Biochemist: The target is an Asp23/Gls24 family envelope stress response protein from Eubacteriales.

Target sequence: MDVRNSIDGSLQISNEVVAKIAKLAALEIDGVADVSSGSMQSVRGLLSKASLQKPVTVDLSDGVAVVQVHVIAKYGSKIMPVCAKVQENVKQTIQNMTGITVSRVDVIVAGLEEPAADQHK

Starting nanobody, numbered sequentially: EVQLVESGGGLVQPGGSLRLSCTASGMDGFILEMGWYRQAPGNQRELAATISPSGKLTYADSVKGRFTISRDKNTVYLQMNSLKPEDTAVYYCHLVLLVSADTEEEYWGQGTQVTVSS

Predicted structure:
Amino acid sequence: MDVRNSIDGSLQISNEVVAKIAKLAALEIDGVADVSSGSMQSVRGLLSKASLQKPVTVDLSDGVAVVQVHVIAKYGSKIMPVCAKVQENVKQTIQNMTGITVSRVDVIVAGLEEPAADQHK
Amino acid sequence: EVQLVESGGGLVQPGGSLRLSCTASGMDGFILEMGWYRQAPGNQRELAATISPSGKLTYADSVKGRFTISRDKNTVYLQMNSLKPEDTAVYYCHLVLLVSADTEEEYWGQGTQVTVSS
Repeated sequence: MDVRNSIDGSLQISNEVVAKIAKLAALEIDGVADVSSGSMQSVRGLLSKASLQKPVTVDLSDGVAVVQVHVIAKYGSKIMPVCAKVQENVKQTIQNMTGITVSRVDVIVAGLEEPAADQHK
Repeated sequence: EVQLVESGGGLVQPGGSLRLSCTASGMDGFILEMGWYRQAPGNQRELAATISPSGKLTYADSVKGRFTISRDKNTVYLQMNSLKPEDTAVYYCHLVLLVSADTEEEYWGQGTQVTVSS
């Protein structure tokens, strides 16, 4: 038994901290408008579970993290390069901040920034 | 307890160079940002440079091209080249920690004097 460690408390705080770090790292990338799962793509039934959950999820086992990040891409951005940059930046940021090994970062484009608001500028 | 140990300041002639370092220890959270701020006499403390955990760099316009920030683990460096008298200031190491998903804490070094004088 861990004397000073609350399994749920410590793990939840670490997962939430890692999720916060992943969100901040994703937002650093040009082409990312937001980190959100509330896009119109989330209304497709089987993806409704992802849209109802946090836009960042972390599965941390044995010091290795698997991270999933939902992003809203900026209007006009090249999606594949943006996703690749998000993957690398999230991985590097988590590893640099925490020392946790990141084995996988999944980037889900949950939506696109609407261009209509920018047409009159 | 969180400690920031700064070094590398001093007196230098215009056009000279200095390298500041700051090592953070005793942290109970994760580094969100490290950087350098500076304060000249009679002025407010202002940003000089920051580095994110991913290596994203931010510079004040007044130092861009002359200063280079870098980081190795818990130590942040500021390479200051082509120094000018207007760079004279106390340089403060700045640390932002993520101590929980909802709580960030800031820490400041004691400051190291940089004086650029002919």

Structural biologist: All structures and binding effects here are model predictions, and experiments might show otherwise.

Biochemist: What is the net effect of A101V, in the binder's CDR3?

Structural biologist: A101 has no assignable contacts, because the starting design cannot be placed reliably. No net effect on binding is predicted, so the start remains the baseline. V101 rests against target E16 and V17, with a backbone hydrogen bond to K20, yet these contacts bring no evident advantage.

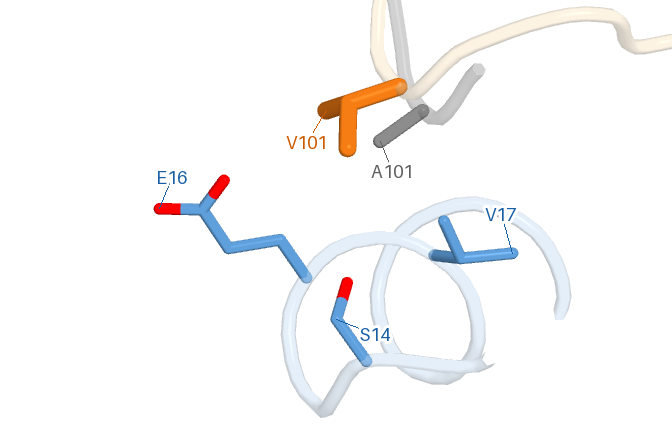
A101V near target S14, E16 and V17, with the old binder overlaid on the new pose, the old side chain gray, the new orange and target residues blue. In every panel, a dashed line is a polar contact in that particular model; only those that persist from model to model count as bonds in the text.

Biochemist: Is binding gained or reduced with neighboring S100Y?

Structural biologist: S100 also lacks known partners. Predicted binding is reduced. The aromatic variant finds no dependable pose, so contacts offer no explanation.

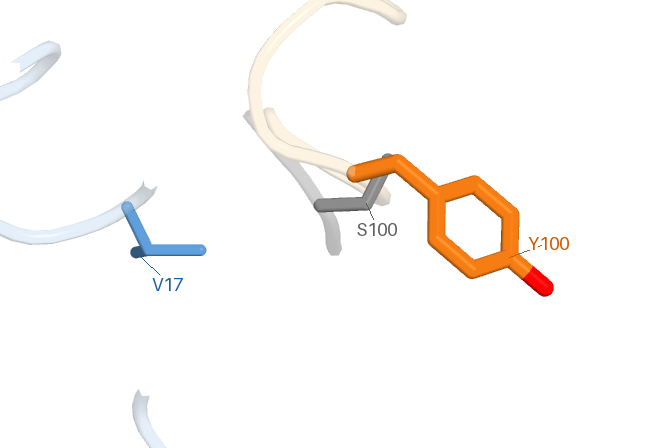
S100Y with target V17.

Biochemist: How would you rate P53E, in CDR2?

Structural biologist: With P53's contacts undefined, the prediction is that it's most likely harmful. Glutamate adds charge and backbone freedom, but the docking stays too uncertain to blame either.

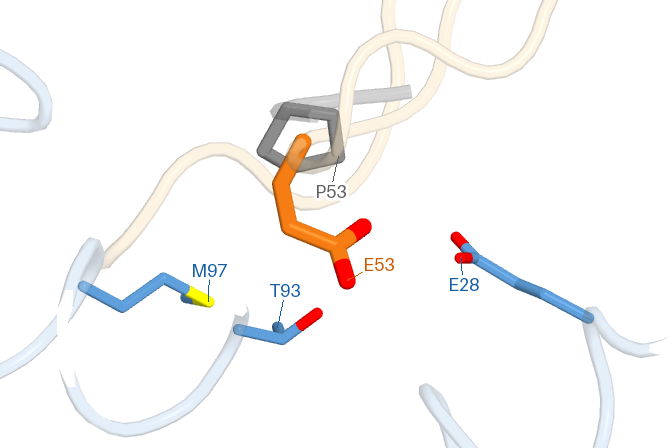
P53E near target E28, T93 and M97, with the old binder overlaid on the new pose.

Biochemist: Does binding rise with the opposite charge, P53R?

Structural biologist: From the same unplaced proline, no, it falls in the model, again without a settled pose. Perhaps this position dislikes long, charged side chains of either sign.

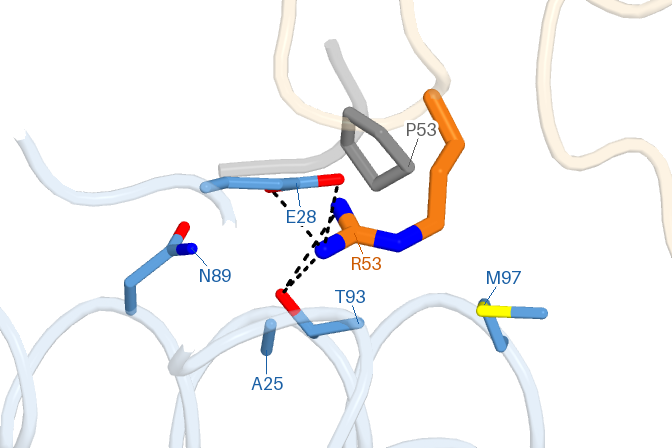
P53R with target A25, E28, N89, T93 and M97.

Biochemist: What is the net effect of S52D, also in CDR2?

Structural biologist: S52 has no established partner. A net loss in binding is predicted, and the aspartate variant's placement is too doubtful to say why.

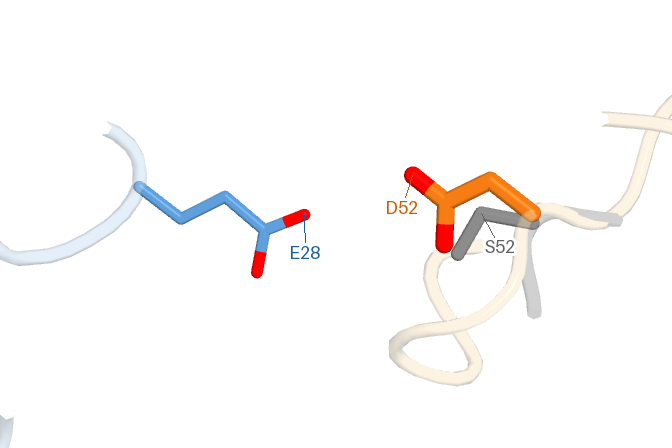
S52D near target E28, with the old binder overlaid on the new pose.

Biochemist: Is binding gained or reduced with E104Y, in CDR3?

Structural biologist: What E104 touches is unresolved. Computed binding is reduced. Trading the acid for a ring produces no trustworthy interface to interpret.

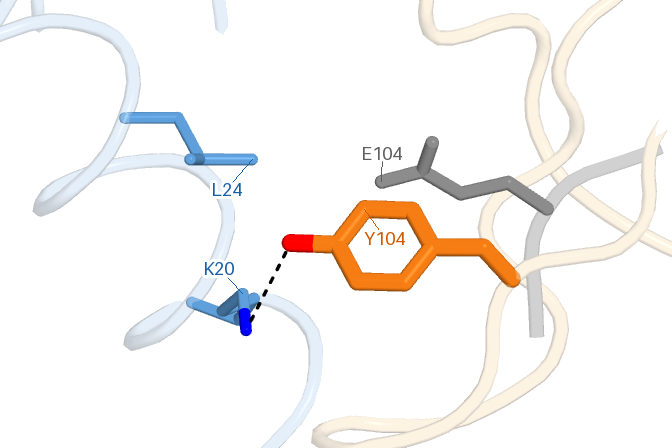
E104Y with target K20 and L24.

Biochemist: How about S54E, in CDR2?

Structural biologist: S54's contacts are unknown as well. The model rates this as most likely harmful. The pose remains undetermined, so neither length nor charge can be singled out.

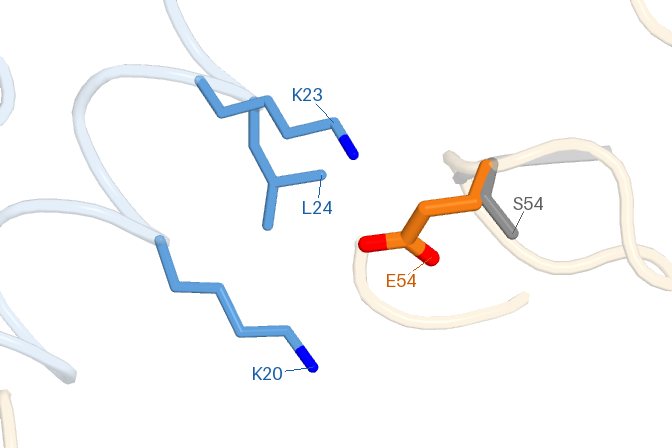
S54E near target K20, K23 and L24, with the old binder overlaid on the new pose.

Biochemist: Does binding rise after F30L, in CDR1?

Structural biologist: F30 has no reliable contacts. Yes, predicted binding rises sharply, and this candidate becomes the baseline. The nanobody now docks convincingly, with L30 against target L11 and M97. Leucine probably fits a hydrophobic patch that the bulkier, rigid ring cannot settle into.

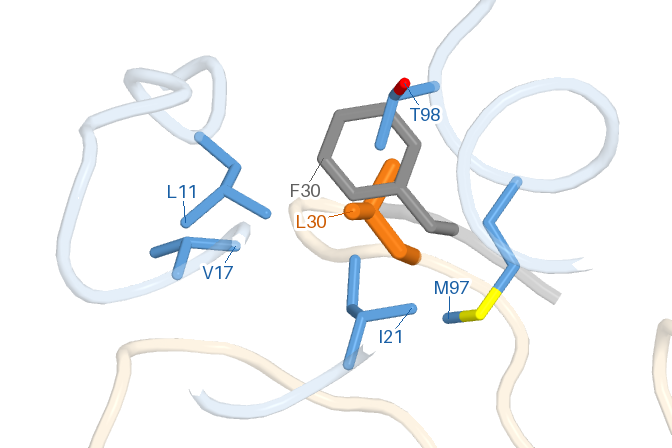
F30L with target L11, V17, I21, M97 and T98.

Biochemist: What is the net effect of D28H, in the same loop?

Structural biologist: Binder D28 only grazes target G9 and L11. The prediction is a net gain, so H28 joins L30 in the baseline. Histidine makes no lasting contact with the target, leaving the gain unexplained, though shedding a negative charge might help.

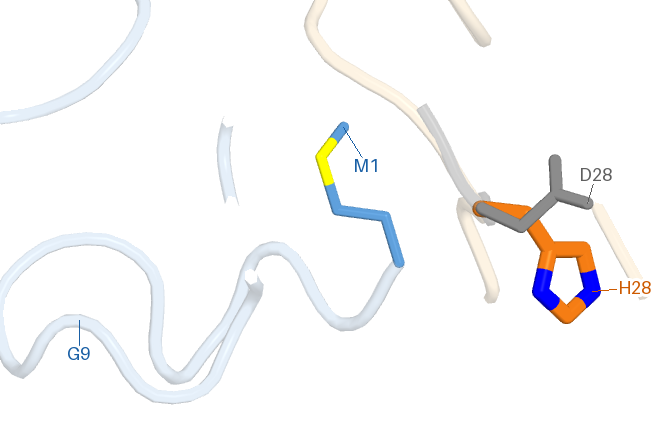
D28H with target M1 and G9.

Biochemist: Is binding gained or reduced with L98Y, in CDR3?

Structural biologist: L98 lies against target K20 and I21. Predicted binding is greatly reduced, and the defined pose disappears. Leucine suits lysine's hydrocarbon stem and the neighboring isoleucine, whereas tyrosine may be too large for that stretch of helix.

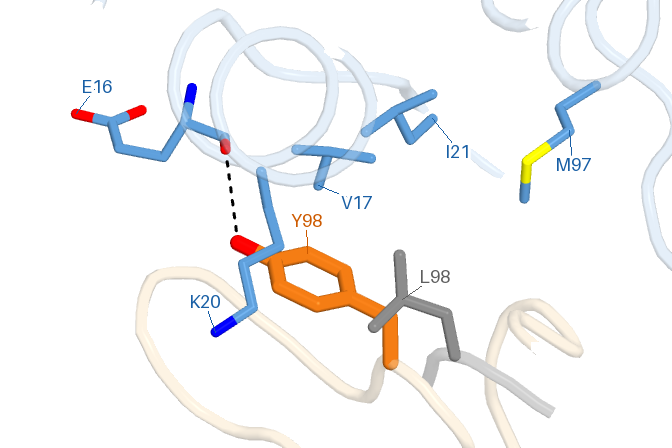
L98Y with target E16, V17, K20, I21 and M97.

Biochemist: How would you rate L30I?

Structural biologist: In this baseline, L30 leans on target M97. The substitution is most likely very harmful, by the model, and reliable docking is lost. Isoleucine is leucine's isomer but branches closer to the backbone, suggesting that shape matters here beyond hydrophobicity.

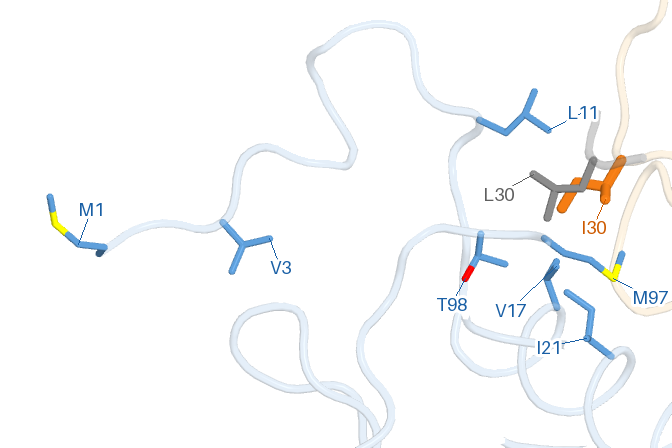
L30I with target L11, V17, I21 and M97.

Biochemist: Does binding rise after P53L?

Structural biologist: P53 now contacts target T93 and M97, and its backbone hydrogen-bonds to N96. Yes, computed binding rises, making this the baseline. L53 keeps T93 and M97 and reaches L24, plausibly filling a largely nonpolar surface better than proline or a charged residue.

The pose shifts too. Binder S52 gains a hydrogen bond to target E28, and S54 comes against T93 while losing its bond to N89. Binder L32 leaves target M97, and L98 leaves I21. The benefit may therefore reflect the whole rearrangement.

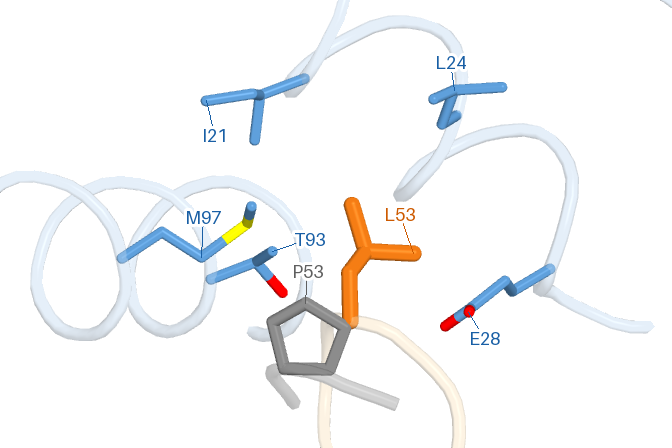
P53L with target I21, L24, E28, T93 and M97.

Biochemist: What is the net effect of S100R?

Structural biologist: S100 has no persistent target contact. No net effect is expected, and the baseline stands. Arginine merely brushes target L11, presumably leaving its charge in solvent.

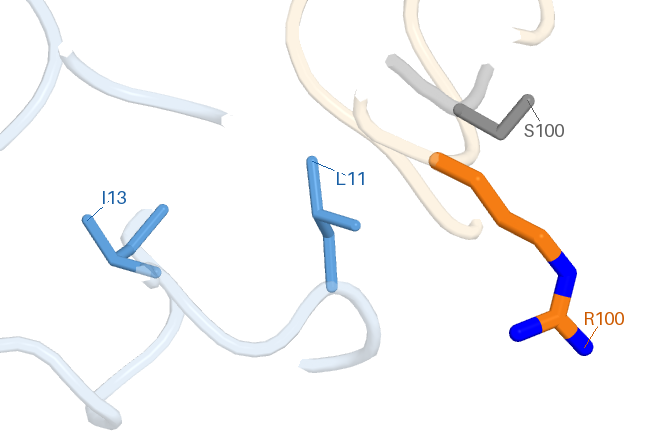
S100R with target L11 and I13.

Biochemist: Is binding gained or reduced with S54Y?

Structural biologist: S54 hydrogen-bonds to target E28 and sits against T93. Binding is heavily reduced in the prediction, with no credible pose left. Tyrosine has a hydroxyl too, but its ring probably cannot fit where serine does.

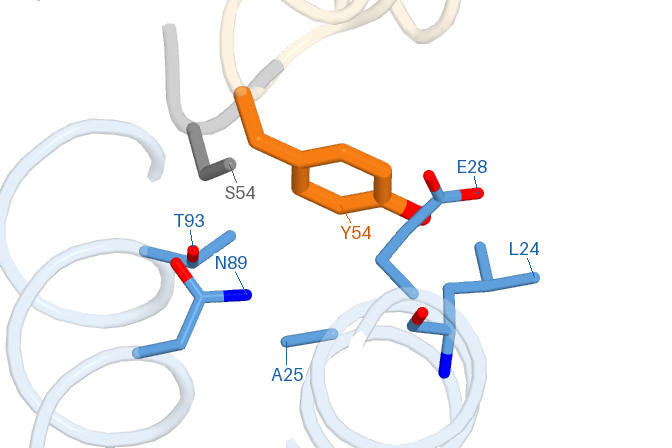
S54Y with target L24, A25, E28, N89 and T93.

Biochemist: How would you rate the smaller S54D?

Structural biologist: It replaces the same serine, between target E28 and T93. It is predicted to be very harmful, and the docking again becomes uncertain. Aspartate normally cannot donate that hydrogen bond and would likely repel E28.

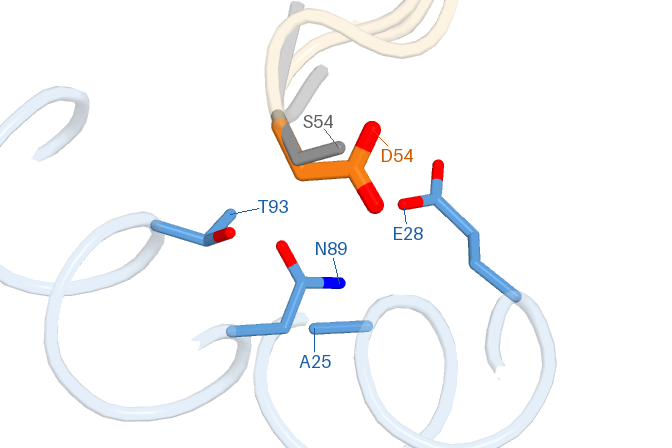
S54D near target A25, E28, N89 and T93, with the variant overlaid on the earlier design's pose.

Biochemist: Does binding rise after S54A?

Structural biologist: This removes just the hydroxyl from the serine contacting target E28 and T93. No, modelled binding falls, though less than with tyrosine or aspartate. Alanine keeps the T93 contact but loses the bond to E28, suggesting that small size preserves the fit while the hydroxyl adds to it.

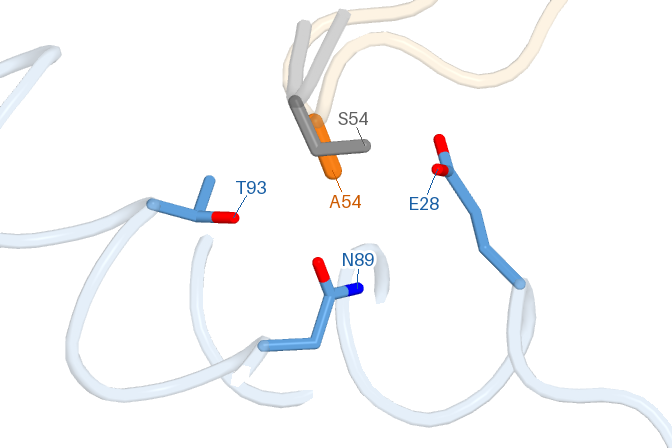
S54A with target E28, N89 and T93.

Biochemist: What is the net effect of L53I?

Structural biologist: L53 nestles against target L24, T93 and M97. A large net loss is predicted. Isoleucine touches the same residues, so the contacts don't account for it. Branching beside the backbone may strain the loop or make the packing less snug.

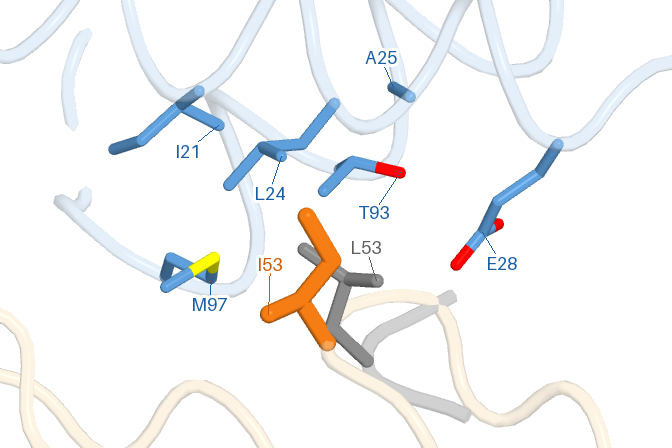
L53I with target I21, L24, E28, T93 and M97.

Biochemist: Is binding gained or reduced with L30V?

Structural biologist: L30 still rests on target M97. Expected binding is greatly reduced. Valine touches I21 as well as M97, but the pose moves and binder A101 loses target V17. Like isoleucine, valine branches early, which may prevent the seating that leucine allows.

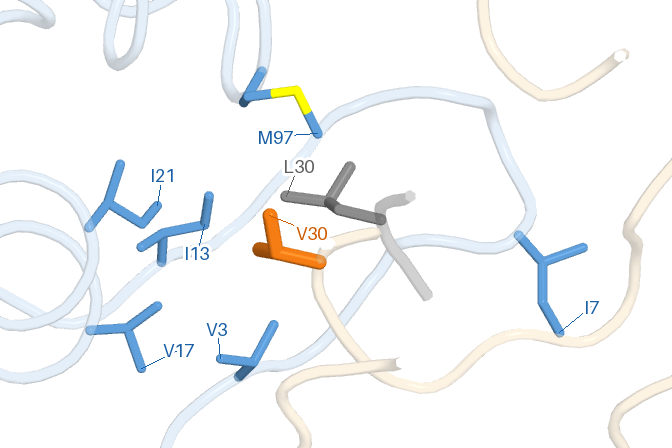
L30V with target V17, I21 and M97.

Biochemist: How would you rate A101S?

Structural biologist: A101 lies against target E16 and V17. The prediction is most likely neutral, so the baseline is kept. Serine holds both contacts, and its hydroxyl apparently adds nothing.

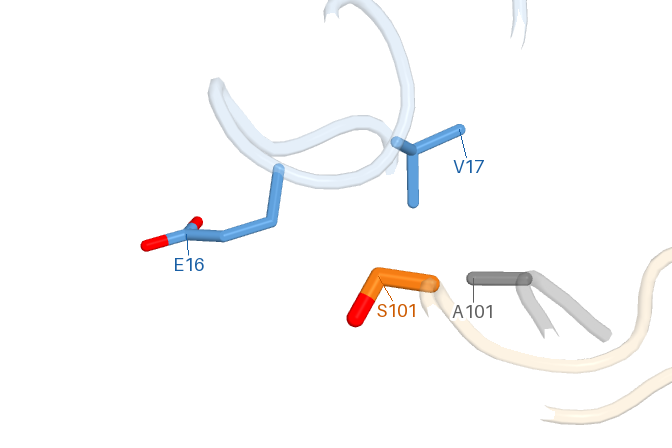
A101S with target E16 and V17.

Biochemist: Which design comes out best overall?

Structural biologist: The one carrying F30L, D28H and P53L. It has a confidently modelled interface and is predicted to bind far better than the start.

Its sequence is: EVQLVESGGGLVQPGGSLRLSCTASGMHGLILEMGWYRQAPGNQRELAATISLSGKLTYADSVKGRFTISRDKNTVYLQMNSLKPEDTAVYYCHLVLLVSADTEEEYWGQGTQVTVSS

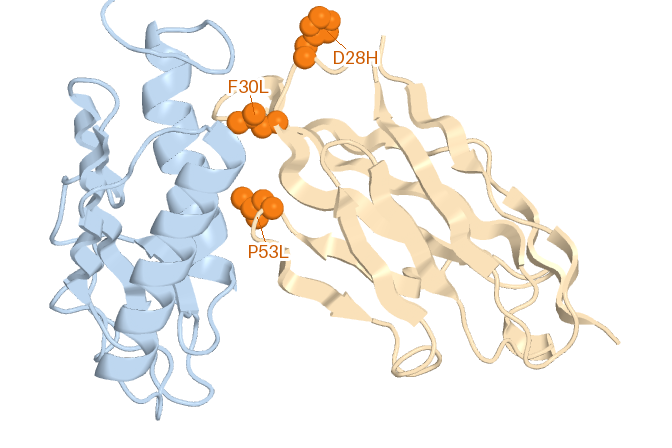
The whole final complex, with the target pale blue, the binder pale orange and side chains that differ from the start as orange spheres.

Biochemist: What does this target want from a binder?

Structural biologist: The predictions favor aliphatic side chains against its helices, with polar contacts alongside. Binder L30 meets target M97, L53 spans L24, T93 and M97, L32 covers L24, and L98 lies on K20. Target E28 takes hydrogen bonds from binder S52 and S54, while K56 bonds to its backbone. Position 54 seems to need a small hydrogen-bond donor. Binder E104 forms a salt bridge with target K20.

Binder position 101, against target E16 and V17, tolerates the small residues tried. Histidine is preferred to aspartate at binder position 28, for unclear reasons.

The predictions disfavor replacing leucine with isoleucine at binder positions 30 or 53, or with valine at 30. They also argue against aromatic rings at 30, 54 and 98, and an acid at 54. Charges at 53, aspartate at 52 and tyrosine at 100 or 104 also fare poorly, though only the unreliably docked starting design supplies that evidence.